The target is VirB7, a putative lipoprotein of the type IV secretion system of Aeromonas.

Target sequence: MQKILFLFVSMLSLAGCAQIQHYKDYSKAFHQPQTVYVGGEIYAVNKTRDLPNVFGKADLYGGKVQEGMSELRFMGFDSDGMAVLRFTDVKIQSNESVFTRYGRNSVVANTNSFSTLNVNNYSAVGTTNSNTVVTQYQKPEAQVYALLPNTAEFKFNPADKKLKMDGVTIEILEVGSNSMSYRLSES

Starting minibinder: ELLRMTLDPDPDGFLRVRVVVDDPDFSRERVLAFLRRIFDFDDDPEVFVRRDGNQIHFYFRFRLR

Predicted complex (target, then binder):
């Protein structure tokens, strides 16, 4: 009983020190036959990671930061029967943290004991007319921007059946005149 | 600039990639950086480069992990 409870408590303690993990959220189901028509999306994925705390560990409230997205589209077949695919990859750079997301603006204002103060980072505020100290910090603002997209046109022979890219495997099941049946799986 | 690629997987887990760019001065390093964002492969793939008019062709072969 005590050994089992100790192991359970120990496992919970390790979760509190979790490292930053990366996540992918796909627009399409995996392991199921699907059909795409010319101009259609084969998959899209949103890529996120854990919001870092002040120690560089995962946010205890499960906050996430976007780190990129990618998309693969079916553009049809060329004259040689090659599948023409268009891949777009967007990397998002962010320095967002628990500090920039959950932090508060600071206000210090008084003619005698309380002043309004605007700062780019967190600052302390206090009142001098009473025992009450009102401390609010102007949180730092995160810088979040998308890098210019990387776009490529892929030609792929559907007779090869499988294409492994971007952390997925795309299996070609059937080929129509303006369509392609496929299945996604994890790489 | 649009990268046009032909992907040719083989049975041994290698991927052959032909990249065509409409800029004969396009760098190999830019193409390689893009490939590493898409594909997971070991370092130092062999590359052959051929200029053809105002295009440059890159031929890569690497093992997917």
């Amino acid at each position: 009983m005590q050994k089992i409870l100790f192991l359970f408590v120990s496992m919970l303690s390790l979760a509190g020190c979790a490292q930053i993990q990366h996540y992918k959220d796909y627009s399409k189901a995996f392991h199921q036959p699907q059909t795409v028509y010319v101009g259609g999306e084969i998959y899209a994925v949103n890529k996120t990671r854990d919001l870092p705390n002040v120690f560089g560990k995962a946010d205890l409230y499960g906050g996430k930061v976007q780190e990129g997205m990618s998309e693969l589209r079916f553009m049809g077949f060329d004259s040689d029967g090659m599948a023409v695919l268009r891949f777009t990859d967007v990397k998002i750079q962010s320095n967002e943290s628990v500090f920039t997301r959950y932090g508060r603006n600071s206000v210090v204002a008084n003619t005698n004991s309380f002043s309004t103060l605007n700062v780019n980072n967190y600052s302390a505020v206090g009142t001098t007319n009473s025992n009450t100290v009102v401390t609010q910090y102007q949180k730092p603002e995160a810088q979040v921007y998308a890098l210019l997209p990387n776009t490529a046109e892929f030609k792929f022979n559907p007779a090869d059946k499988k294409l492994k890219m971007d952390g997925v495997t795309i299996e070609i099941l059937e080929v129509g005149s303006n369509s392609m049946s496929y299945r996604l799986s994890e790489s | 600039e649009l990268l046009r690629m032909t992907l040719d997987p083989d049975p041994d887990g290698f991927l052959r990639v032909r990249v065509v760019v409409d800029d004969p001065d396009f760098s190999r390093e830019r193409v390689l950086a893009f490939l590493r964002r898409i594909f997971d492969f070991d370092d130092d793939p062999e590359v052959f480069v051929r200029r053809d008019g105002n295009q440059i062709h890159f031929y890569f072969r690497f093992r997917l992990r």

Nothing here was measured in a lab: every structure and outcome is a computed prediction.

The first candidate makes the binder edits L2→M and I38→V. Loop residue L2 rests on target T151 and A152, while I38, in the helix, lies against target F87, F154 and M165 and shares a backbone hydrogen bond with D166. Does the pair favour or disfavour binding?

It strongly favours predicted binding and becomes the parent. Both positions keep their partners, and binder F34 now reaches target F154. The smaller valine may let the helix settle onto this hydrophobic patch, though methionine could also contribute.

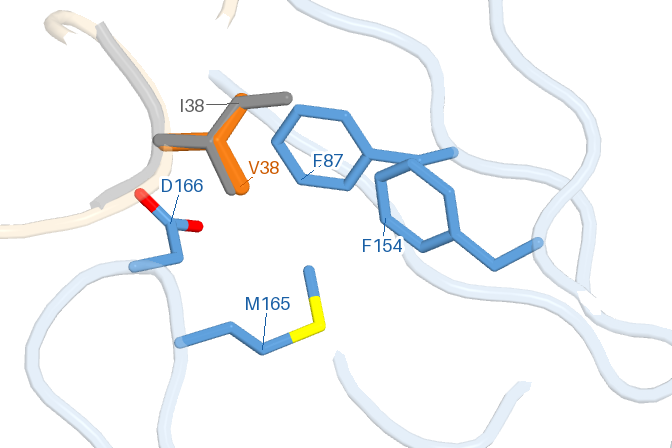
I38→V beside target F87, F154, M165 and D166, with the old side chain gray, the new one orange and target residues blue. Throughout, dashed lines are the polar contacts of just the one model drawn; the description keeps to bonds found in a majority of the models.

Consider F34→W with R37→N, both in the helix. F34 touches target F87, N150, A152 and F154; R37 forms a salt bridge with target D89 and lies against K91. Can these edits be regarded as beneficial?

No, they are predicted to be very detrimental. W34 keeps the same neighbours, but N37 trades the salt bridge for hydrogen bonds to target D89 and K91, and binder V38 loses target F154. The lost charge, the larger ring or both may be responsible.

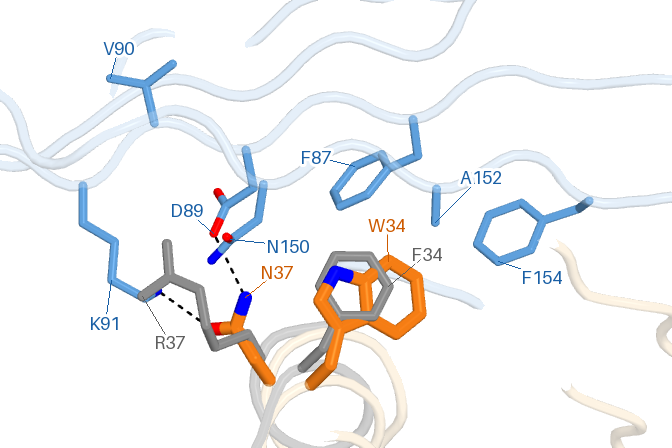
F34→W and R37→N near target F87, D89, K91 and F154.

Take L3→N with F34→Y. The backbone of loop residue L3 hydrogen-bonds to target T151 and E153, and F34 sits against target F87 and F154. Would ordering this candidate give a better binder?

No, a much worse one is predicted, with no reliable placement on the target. Burying tyrosine's hydroxyl among hydrophobic residues could be costly, but the asparagine may matter too.

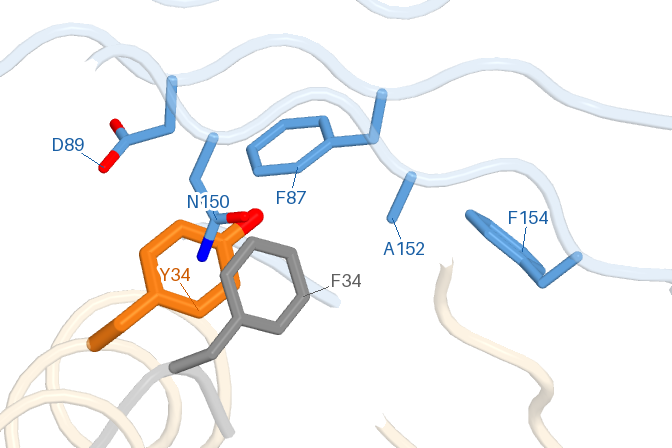
F34→Y among target F87, D89, N150, A152 and F154.

P9, in the binder's first strand, leans on target F156 and D160, and the terminal R65 makes a backbone hydrogen bond to target K164. Do P9→T and R65→K favour or disfavour binding?

They disfavour it in the model. K65 preserves the hydrogen bond, whereas T9 leaves target F156 and only grazes D160. Proline's rigid ring probably fits this spot better.

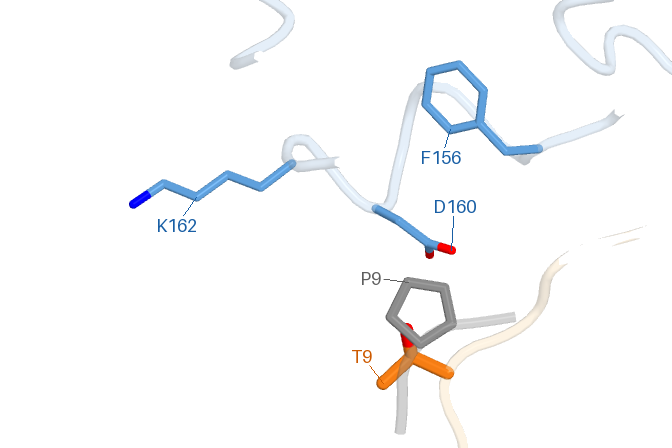
P9→T near target F156, D160 and K162.

Now try M2→N with R65→E, where M2 covers target T151 and A152 and R65 bonds to target K164. Is this beneficial for engaging the target?

No, it is computed to be detrimental. The backbone bond survives with E65, but N2 merely brushes target T151. A short polar side chain seems a poor substitute for methionine, although the charge reversal is not tested separately.

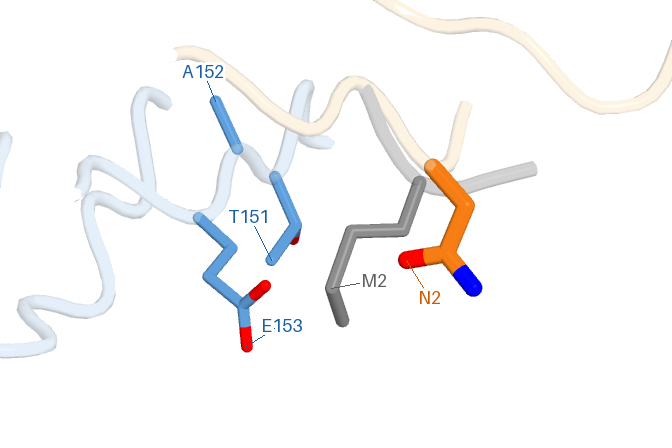
M2→N beside target T151, A152 and E153.

L7→V alters a strand residue that contacts target F154 and L163 and pairs with the backbone of K155. V38→Y alters the helix residue facing target F87, F154 and M165. Would they make a better binder?

No, the prediction is far worse, and the binding position becomes uncertain. Tyrosine may be too large for a site that accommodates valine and isoleucine, and the shortened residue 7 may lose its reach.

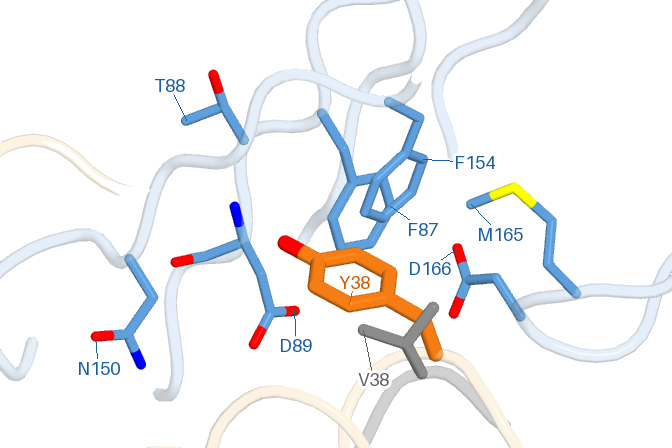
V38→Y laid onto the parent's pose, near target F87, F154, M165 and D166.

This candidate combines F34→L, at the ring touching target F87, N150, A152 and F154, with R65→E, beside target K164. Is binding favoured or disfavoured?

It is predicted to be disfavoured. E65 keeps its backbone bond, but L34 retains only a faint contact with target A152. Leucine apparently cannot span the patch as phenylalanine does, though E65 may share the blame.

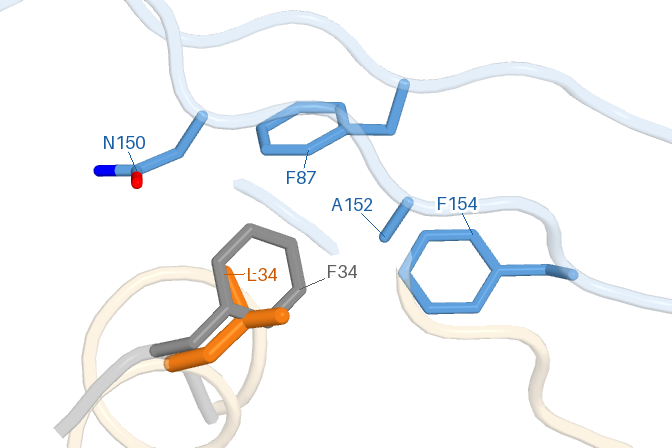
F34→L with target F87, N150, A152 and F154.

Strand residue R4 only skims target E153, and loop residue L64 only skims target K164. Can R4→I with L64→S be considered beneficial?

No, the model finds it detrimental. Both new side chains remain marginal, and backbone bonds disappear between binder L3 and target T151 and between binder R65 and target K164. Removing a positive charge near target E153 may also hurt.

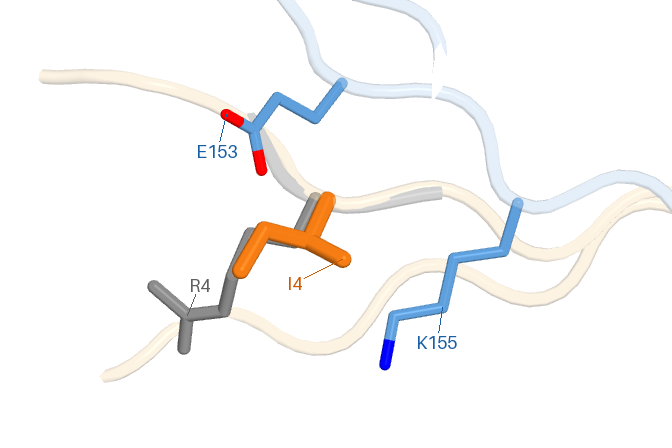
R4→I beside target E153 and K155.

Suppose M2→R replaces the side chain lying on target T151 and A152, and R4→E replaces the one near target E153. Would this be a better binder to order?

No, it is expected to be much worse. R2 hardly reaches target T151, E4 lightly touches target E153 and K155, and binder F34 loses target F154. Plausibly, position 2 misses its hydrophobic contact while E4 meets a like charge.

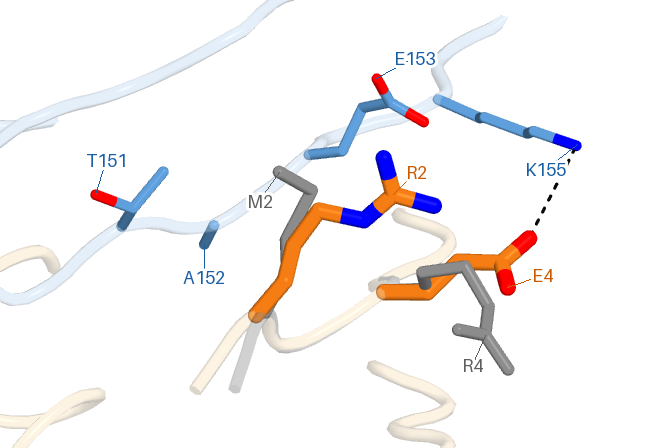
M2→R and R4→E near target T151, A152, E153 and K155.

L3→M and M5→L both fall where the binder runs along a target strand. L3 has backbone bonds to target T151 and E153; M5 has them to target E153 and K155 and also contacts F154. Does the exchange favour or disfavour binding?

It favours predicted binding, so this candidate becomes the parent. L5 keeps methionine's contacts, while M3 bonds only to target E153. The contacts do not explain the gain, although the less flexible leucine might suit target F154.

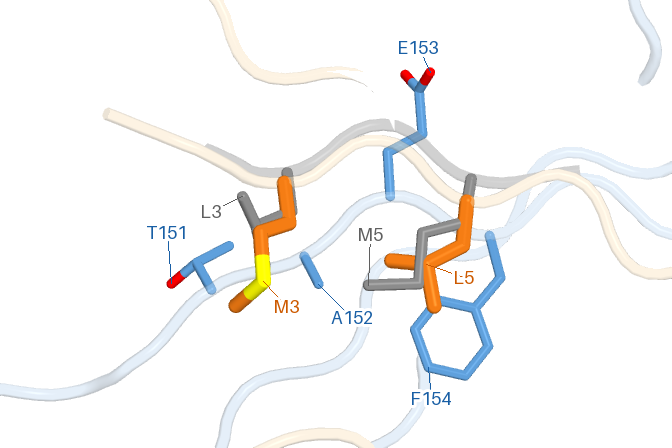
L3→M and M5→L along target T151, A152, E153 and F154.

Neither the binder's terminal E1 nor its helix residue R28 has a lasting contact with the target. Are E1→S and R28→L beneficial?

No, they are predicted to be detrimental. The replacements make no steady contact either, so the interface offers no explanation. Losing surface charges might affect the binder's own fold.

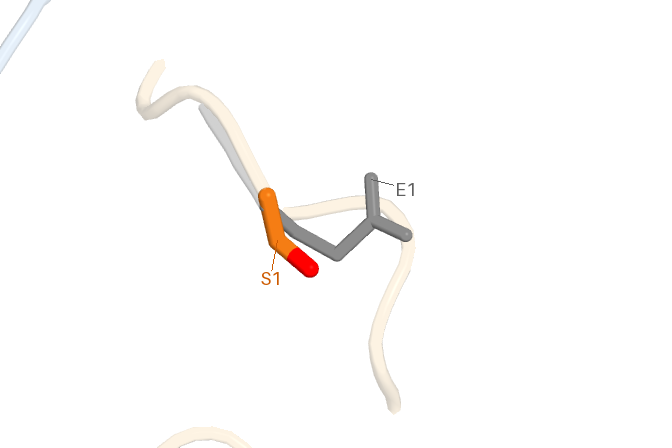
E1→S, with no target residue close enough to be drawn.

M3→L restores the original residue at a backbone bond to target E153, and V38→F changes the side chain against target F87, F154 and M165. Would ordering these give a better binder?

No, a far worse one by prediction. L3 keeps the bond, F38 adds contact with target D166, and binder R37 gains a salt bridge to that residue. However, binder F34 loses target F87 and binder R4 loses target E153. As with tyrosine, a ring at 38 probably crowds the site, though undoing M3 may contribute.

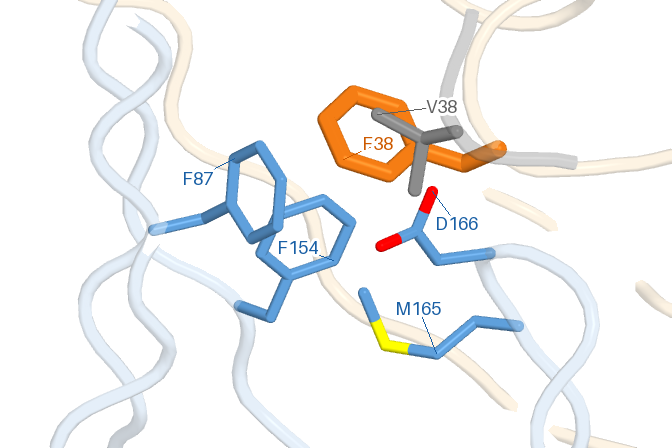
V38→F among target F87, F154, M165 and D166.

Consider F34→R with R65→E. F34 lies on target F87, A152 and F154, and R65 has its backbone bond to target K164. Do they favour or disfavour binding?

They strongly disfavour modelled binding, leaving no trustworthy arrangement of the complex. Earlier candidates with E65 still docked, which points toward the cost of pushing arginine's charge into a hydrophobic patch.

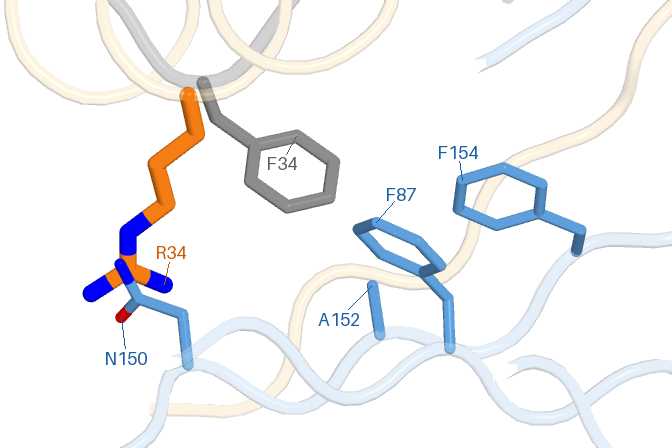
F34→R laid onto the parent's pose, near target F87, N150, A152 and F154.

R4 now rests on target E153, and F39, just past the binder's helix, touches target M165. Can R4→Q with F39→L be regarded as beneficial?

No, the computed effect is severely detrimental, and the model cannot place the binder with confidence. Glutamine removes a charge complementary to target E153, and leucine may leave a gap by target M165; either could matter.

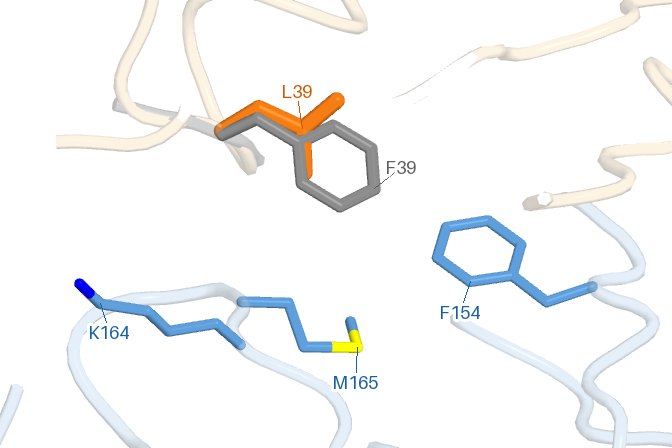
F39→L laid onto the parent's pose, near target F154, K164 and M165.

Take M3→F, at the backbone bond to target E153, with R37→I, at the salt bridge to target D89. Would this give a better binder?

No, a much worse one is predicted, without a dependable binding position. Isoleucine cannot pair with the aspartate, echoing the charge lost with N37, but the bulk of F3 is another possible cause.

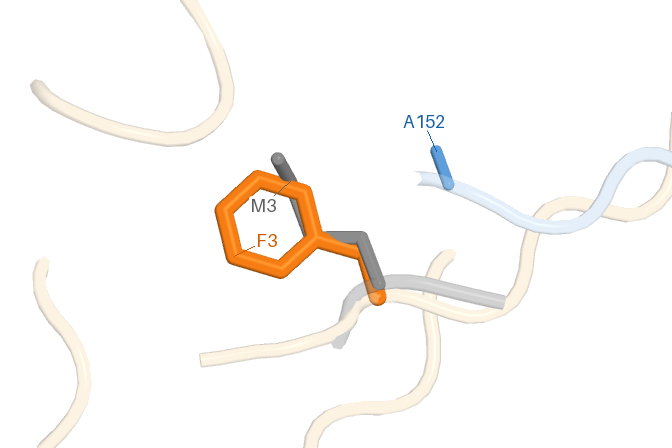
M3→F laid onto the parent's pose, near target A152.

F14, in the binder's second strand, has no steady target contact, and L64 just grazes target K164. Do F14→Y and L64→E favour or disfavour binding?

They favour predicted binding and are kept. Y14 stays clear of the target, and E64 touches target K164 only lightly. Binder L7 shifts from target L163 to F156, binder F39 leaves target M165, and binder D8 no longer sits close to the like-charged target D160. That relief, or attraction between E64 and the lysine, may help, but neither edit is isolated.

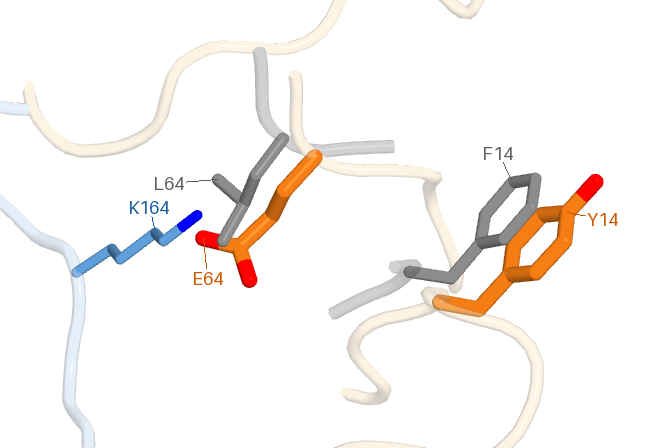
L64→E and F14→Y, with target K164.

This candidate is the best overall, with a confidently modelled interface and far better predicted binding than the start. It carries L2→M, L3→M, M5→L, F14→Y, I38→V and L64→E.

Final minibinder: EMMRLTLDPDPDGYLRVRVVVDDPDFSRERVLAFLRRVFDFDDDPEVFVRRDGNQIHFYFRFRER

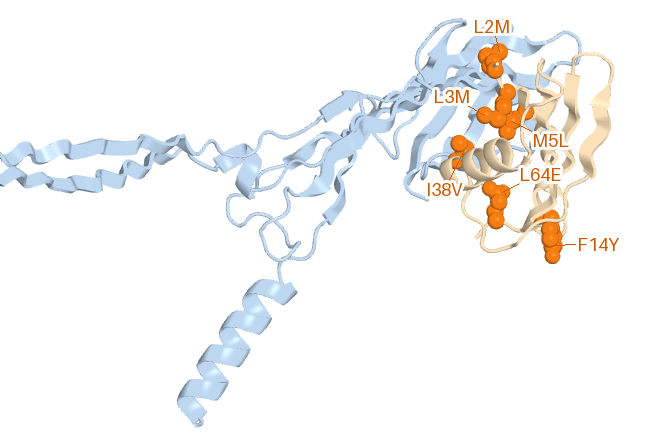
The final complex, with the target pale blue, the binder pale orange and side chains that differ from the start as orange spheres.

The predictions favour a binder that pairs its backbone with target E153 and K155, through positions 3, 5 and 7, and covers the hydrophobic surface around target F154. That cover comes from leucines at 5 and 7, phenylalanines at 34 and 39, and a compact valine at 38, which with F34 also reaches target F87. At the edges, they favour methionine at 2 against target T151 and A152, proline at 9 by target D160, arginine at 4 by target E153, and arginine at 37 bridging to target D89 and D166. Glutamate is compatible with position 64, near target K164.

Since the edits came in pairs, these preferences remain inferences. The predictions argue against aromatic rings at 38, polar or charged residues at 2, removing the positive charge at 4 or 37, and larger, smaller or more polar replacements for F34.